User: The target is the DUF4945 domain-containing protein from Hoylesella saccharolytica.

Target sequence: MLLFTASGCYDRDIIDGKEFNHSLPKIENLTCTMRQDTAVLAWNIPTTIPADIRRPIEIKVQVVENDIYRQILTAPEAKSTLKFKTDATKKYRFIVKLFGHIKPQNRLTGESDRIYSEGVIVAQP

Starting minibinder: VNVPGLKPIPIYAKNDEQTVELLAFQIQNPTEPKVSRLILDGKPKYVRVYVEGDYIYAILESEKGRREKYIFRKNAPVDARKILEALKRLQ

Predicted starting complex, target first:
Amino acid sequence: MLLFTASGCYDRDIIDGKEFNHSLPKIENLTCTMRQDTAVLAWNIPTTIPADIRRPIEIKVQVVENDIYRQILTAPEAKSTLKFKTDATKKYRFIVKLFGHIKPQNRLTGESDRIYSEGVIVAQP
Amino acid sequence: VNVPGLKPIPIYAKNDEQTVELLAFQIQNPTEPKVSRLILDGKPKYVRVYVEGDYIYAILESEKGRREKYIFRKNAPVDARKILEALKRLQ
């Protein structure tokens, strides 16, 4: 019998970040309304997007179904709504983030340029 | 292999690219502390994410409790591919 104890834990401090002084702001005025079994998300893009973020940005929506993290849906910057067909027997909430790419200016090579905003959460009514 | 105080929430992903996207979404600029559970090569793996000061902490944990801690600067990009590979190696 092998006894692998929980004491096998160790810390590895890996700081995977460059100095980056800008953040993507949260989306604004997020709502979720139902049209029959379809959830209709609507939002506004804030006007304070930092200049060091490439345009267009995207809107990323994490579908949470019965407390399971499901797929991430994508809307282009030009769209202010997204529709999702729900299952009437399940409970939904959505976590919505802005997503973009940092322009290559002053960005150190070899690191990710992908950046997400903080999320805003809305539950289906 | 629950983290005390937080119930692990399952992540469903069909491939590594979806897993990387989900991890990046979950880890970068988290709204609240969370524990996510993934199945990688038939084994459960866990990622606890929280913010403390200007840093984001991602604690990777195996089913047997082995841990690795990753630290990111708040609002900086997250190398989620590196995180996925670390989760795969974690026994």

Model: Every structure and outcome here is a computed prediction, with no experiment to confirm it.

User: Could changing phenylalanine 72 to tryptophan give the binder a tighter hold on the target?

Model: No, the predicted hold stays similar. Phe72, on the binder's fourth strand, has no consistent contact with the target, and the larger ring only grazes target Asp16 and Gly17. The starting design stays.

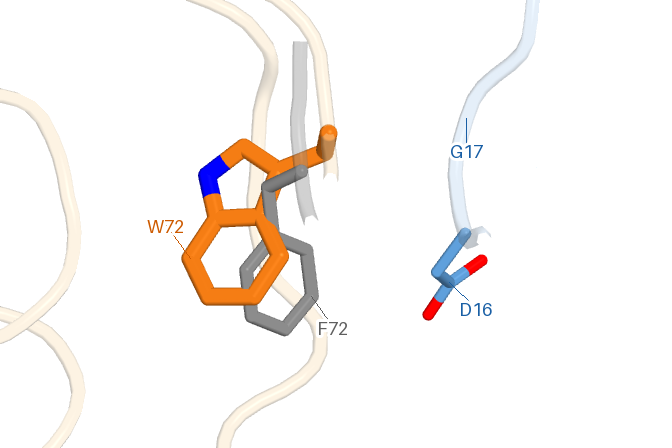
Phenylalanine 72 to tryptophan, with the old side chain gray, the new one orange, and target Asp16 and Gly17 blue. Throughout, dashed lines are the polar contacts of just the one model drawn; some don't hold up in repeat predictions, and the text doesn't count them.

User: Does glutamine 26 to aspartate weaken binding?

Model: Yes, predicted binding falls sharply. Gln26, on the binder's first helix, hydrogen-bonds to target Gln62 and rests against target Tyr69. With aspartate the binder cannot be placed reliably, so there are no new contacts to interpret. Gln26 stays.

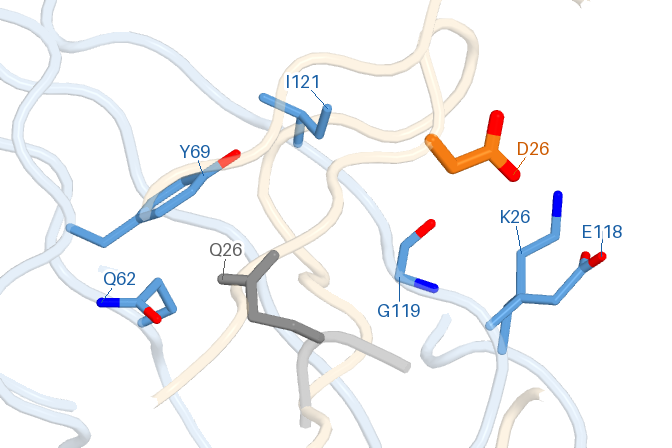
Glutamine 26 to aspartate, overlaid on the earlier pose, with target Gln62 and Tyr69.

User: Would isoleucine 9 to leucine disrupt binding to the target?

Model: No, it greatly enhances predicted binding. In this binder loop, isoleucine lies against target Tyr69, while leucine also reaches target Asp67. Moving the branch farther from the backbone probably improves the fit. The Leu9 variant becomes the best design so far.

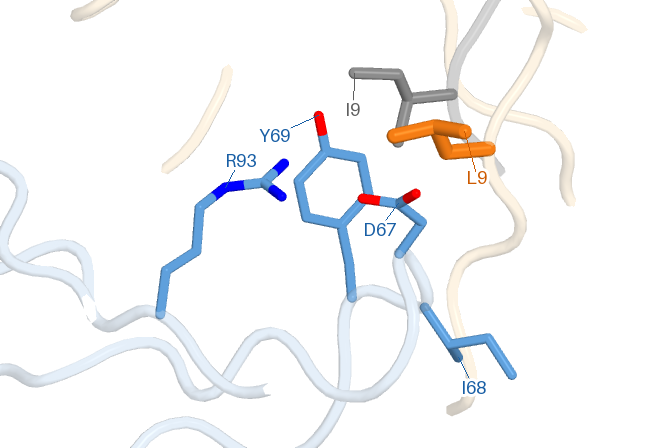
Isoleucine 9 to leucine, with target Asp67, Ile68 and Tyr69.

User: What is the net effect of changing phenylalanine 25 to tyrosine in that design?

Model: A net loss in predicted binding. Binder Phe25 nestles among target Lys60, Gln62, Ile72, Ile95, Lys97 and Tyr116. Tyrosine keeps these neighbours and adds hydrogen bonds to the target backbone, but burying its hydroxyl may cost more than those bonds repay. Phe25 stays.

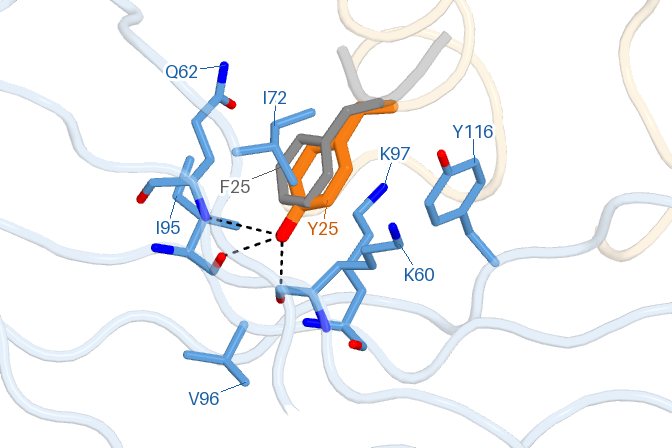
Phenylalanine 25 to tyrosine, with target Lys60, Ile95 and Lys97.

User: Could leucine 9 to aspartate tighten the hold?

Model: No, the modelled hold is far looser, so Leu9 stays. Aspartate only brushes target Asp67 and Tyr69, and Tyr69 loses its backbone hydrogen bonds to binder Pro10 and Tyr12 and its contact with binder Ile11. A hydrophobic side chain here seems to anchor the whole loop.

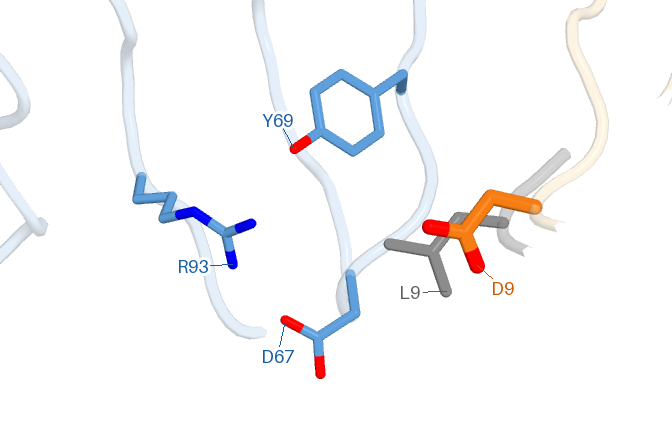
Leucine 9 to aspartate, with target Asp67, Tyr69 and Arg93.

User: Does isoleucine 11 to phenylalanine weaken binding?

Model: Yes, it is predicted to. Ile11, in the same binder loop, sits against target Tyr69, whereas phenylalanine hardly meets it. The rigid ring probably fits less well despite being hydrophobic, and Ile11 is retained.

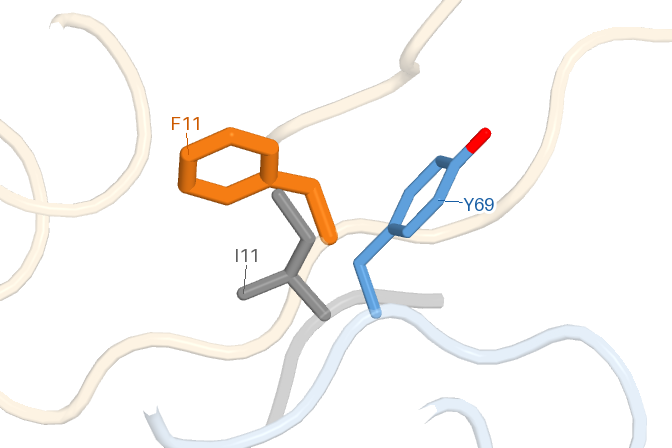
Isoleucine 11 to phenylalanine, with target Tyr69.

User: Would isoleucine 71 to valine disrupt binding?

Model: No, computed binding looks undisturbed. Ile71, on the binder's fourth strand, skims target Asp13 and Ile14, and valine skims just Ile14, so there seems little to lose. The mutation is not kept.

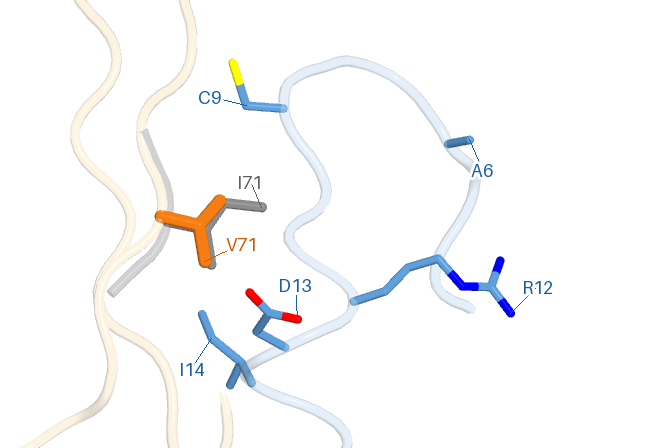
Isoleucine 71 to valine, with target Asp13 and Ile14.

User: What is the net effect of threonine 31 to valine?

Model: A net loss in predicted binding. Thr31, in a binder loop, touches target Gly119 and Ile121 and hydrogen-bonds to the Gly119 backbone. Valine has a similar shape and adds contact with target Ile95, but lacks the hydroxyl, which suggests that the hydrogen bond matters. Thr31 stays.

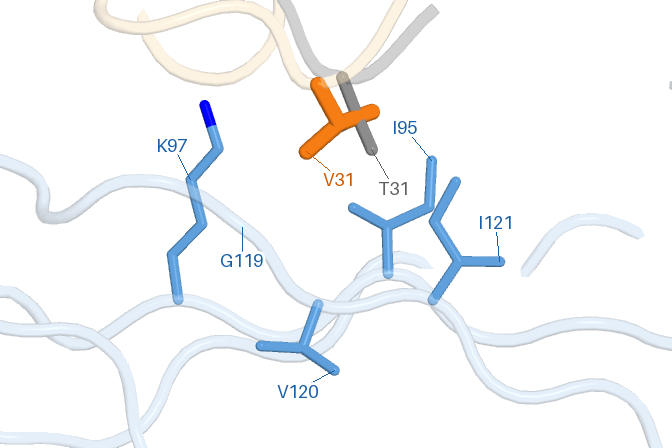
Threonine 31 to valine, with target Ile95, Gly119 and Ile121.

User: With Leu9 in the binder, could glutamine 26 to aspartate give a tighter hold?

Model: No, the predicted hold is again far looser. Binder Gln26 leans on target Tyr69 in this design, while the aspartate variant has no dependable placement. The mutation is dropped.

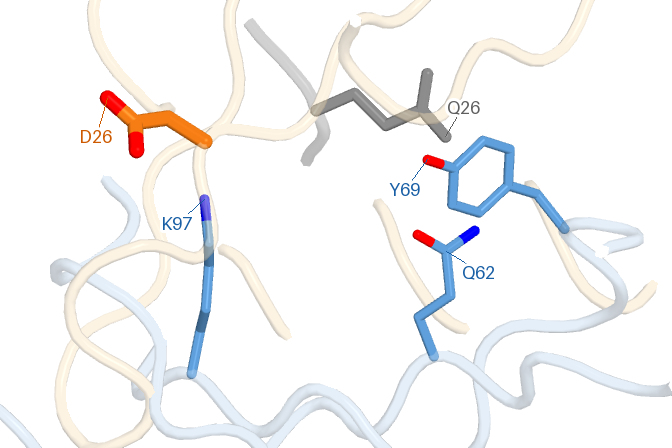
Glutamine 26 to aspartate, overlaid on the earlier pose, with target Gln62, Tyr69 and Lys97.

User: Does arginine 67 to isoleucine weaken binding?

Model: No, modelled binding looks unaffected. Arg67, on the binder's fourth strand, only grazes target Tyr10. Isoleucine settles against it and forms a backbone hydrogen bond with target Cys9, yet these contacts bring no clear benefit. Arg67 remains.

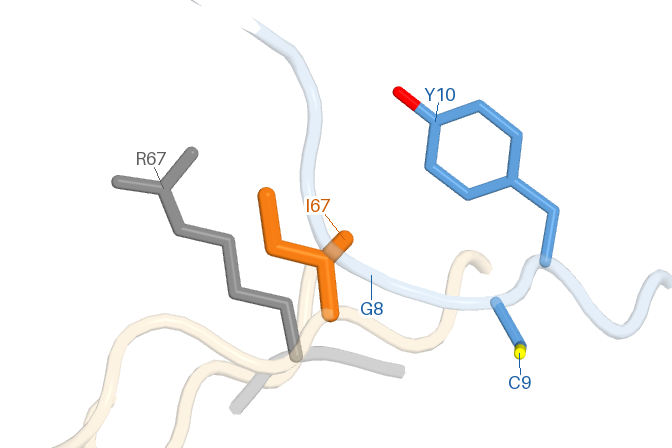
Arginine 67 to isoleucine, with target Cys9 and Tyr10.

User: Would alanine 76 to aspartate disrupt binding?

Model: No, it looks undisturbed in the prediction. This binder loop position trades contact with target Ile15 and Phe20 for target Lys18, whose positive charge may help accommodate the acid. Ala76 stays.

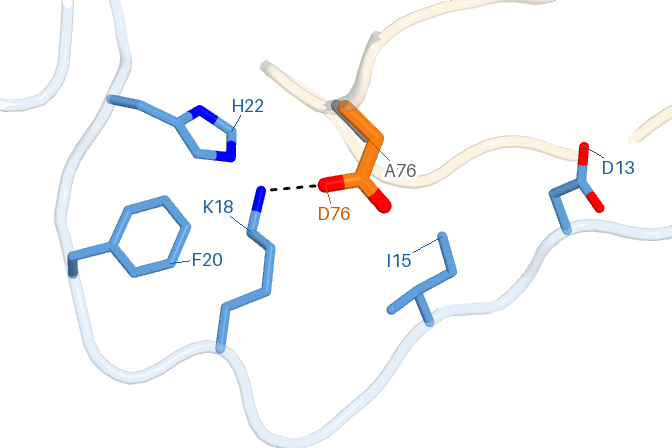
Alanine 76 to aspartate, with target Ile15, Lys18 and Phe20.

User: What is the net effect of changing proline 10 to glutamate in the best design so far?

Model: A large net loss in predicted binding. The contacts do not explain it, since both residues touch target Ile68 and share a backbone hydrogen bond with target Tyr69. Proline's ring may hold the binder loop in a useful shape, and Pro10 is retained.

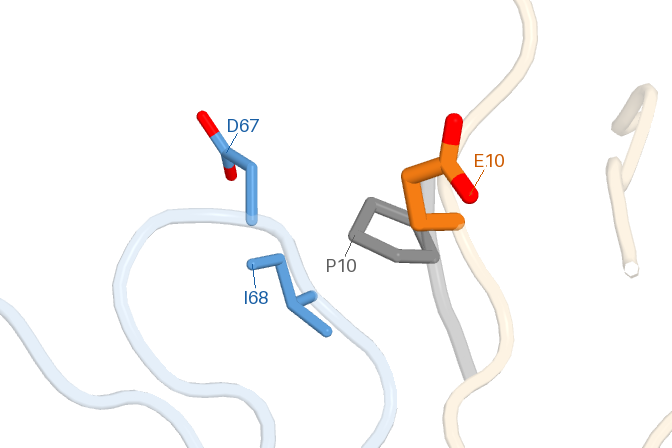
Proline 10 to glutamate, with target Asp67 and Ile68.

User: Could asparagine 75 to serine tighten the hold?

Model: No, the hold is expected to stay similar. Asn75, in a binder loop, rests on target Ser23, while serine lightly touches target His22, Ser23 and Ile115. The original contact seems to contribute little, and Asn75 stays.

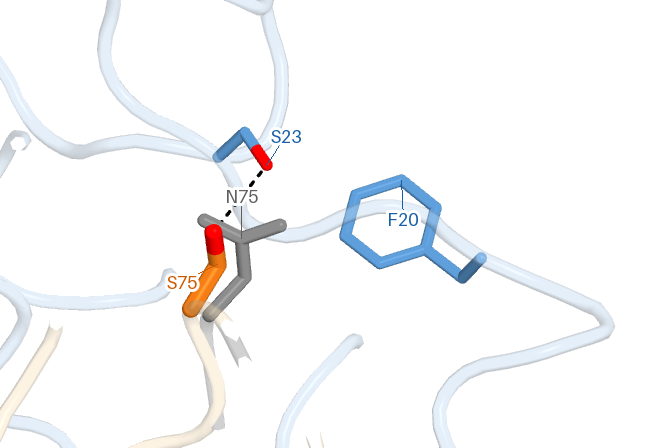
Asparagine 75 to serine, with target Phe20 and Ser23.

User: Does proline 77 to glutamine weaken binding?

Model: No, predicted binding looks unaffected. Binder Pro77 meets target Ile102 and Ser112 from the same loop. Glutamine meets target Phe20, Glu111 and Ser112 and hydrogen-bonds to the Ser112 backbone. Contacts elsewhere come and go, perhaps balancing out, and this step is not carried forward.

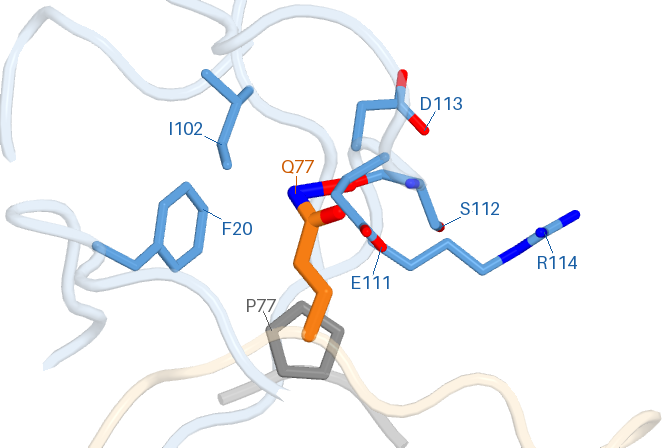
Proline 77 to glutamine, with target Phe20, Ile102, Glu111 and Ser112.

User: Would glutamine 26 to asparagine disrupt binding?

Model: Yes, predicted binding is severely disrupted. Binder Gln26 reaches target Tyr69, but with the shorter amide no trustworthy arrangement of the complex emerges. Asparagine is neutral, so charge alone is unlikely to explain the aspartate results. Gln26 stays.

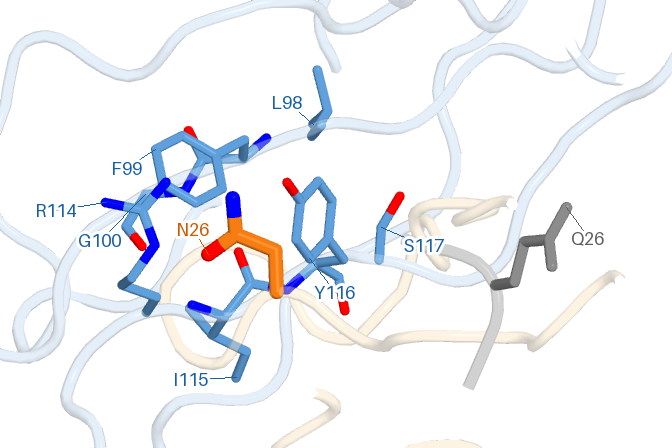
Glutamine 26 to asparagine, overlaid on the earlier pose, with target Ile115, Tyr116 and Ser117.

User: What is the net effect of glutamine 26 to alanine?

Model: A net loss in computed binding, though a smaller one than with aspartate or asparagine. Alanine gives up the contact with target Tyr69 and finds no lasting replacement. Glutamine's reach appears useful, and a short polar group may be more costly here than a gap. Gln26 is kept.

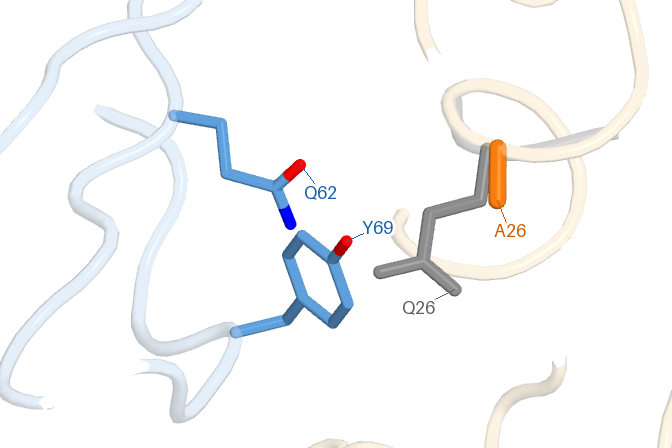
Glutamine 26 to alanine, with target Gln62 and Tyr69.

User: Could leucine 22 to histidine give a tighter hold?

Model: Yes, the predicted hold is tighter. Leu22, on the binder's first helix, contacts only target Ile72. Histidine keeps that contact, adds target Tyr69 and Gln71, and hydrogen-bonds to target Gln62. A flat ring with polar nitrogens plausibly suits this partly polar surface. With His22 joining Leu9, this is the best design so far.

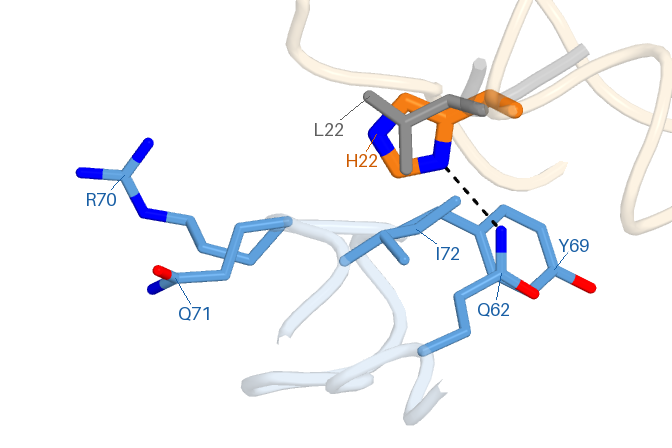
Leucine 22 to histidine, with target Gln62, Tyr69, Gln71 and Ile72.

User: Does asparagine 75 to histidine weaken binding?

Model: No, modelled binding looks unaffected. Either side chain lies against target Ser23, which, like the serine result, suggests a tolerant position. The binder keeps Asn75.

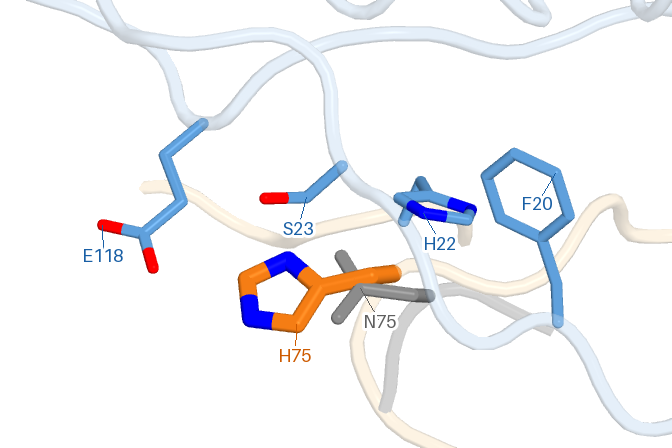
Asparagine 75 to histidine, with target Phe20, His22 and Ser23.

User: Which design is best overall?

Model: The one combining isoleucine 9 to leucine with leucine 22 to histidine. It is predicted to bind far better than the start, and its interface is modelled with confidence.

Final sequence: VNVPGLKPLPIYAKNDEQTVEHLAFQIQNPTEPKVSRLILDGKPKYVRVYVEGDYIYAILESEKGRREKYIFRKNAPVDARKILEALKRLQ

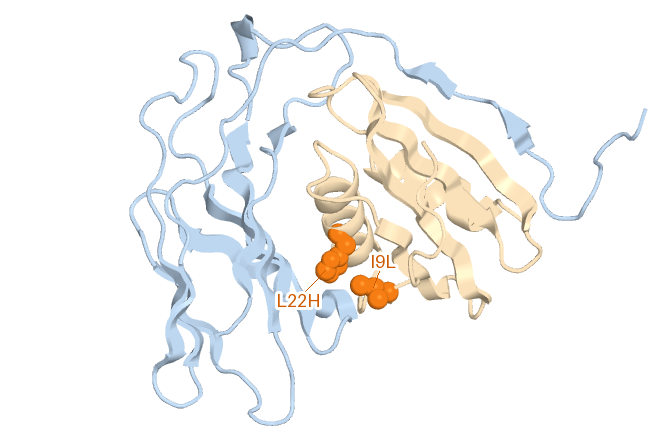
The final complex, with the target pale blue, the binder pale orange, and the changed binder side chains Leu9 and His22 as orange spheres.

User: What does this target want from a binder?

Model: The predictions favor a binder loop that pairs its backbone with target Tyr69, with hydrophobic leucine at position 9, proline at 10 and isoleucine at 11. On the binder's first helix, they favor histidine at 22 to hydrogen-bond with target Gln62, phenylalanine at 25 to sit among target Ile72, Ile95 and Tyr116, and glutamine at 26 to reach target Tyr69. Binder position 31 does better with threonine's hydroxyl near the backbone of target Gly119.

Binder Glu21 also forms a salt bridge with target Lys60, and binder Gln28 and Asn29 hydrogen-bond to target Lys97, though no step tests them. The mutations tried at binder positions 67, 71, 72 and 75 to 77 make little predicted difference, even when they add contacts.

The predictions argue against aspartate at 9, glutamate at 10, a bulky ring at 11, an added hydroxyl at 25, a shorter side chain at 26 and removing the hydroxyl at 31.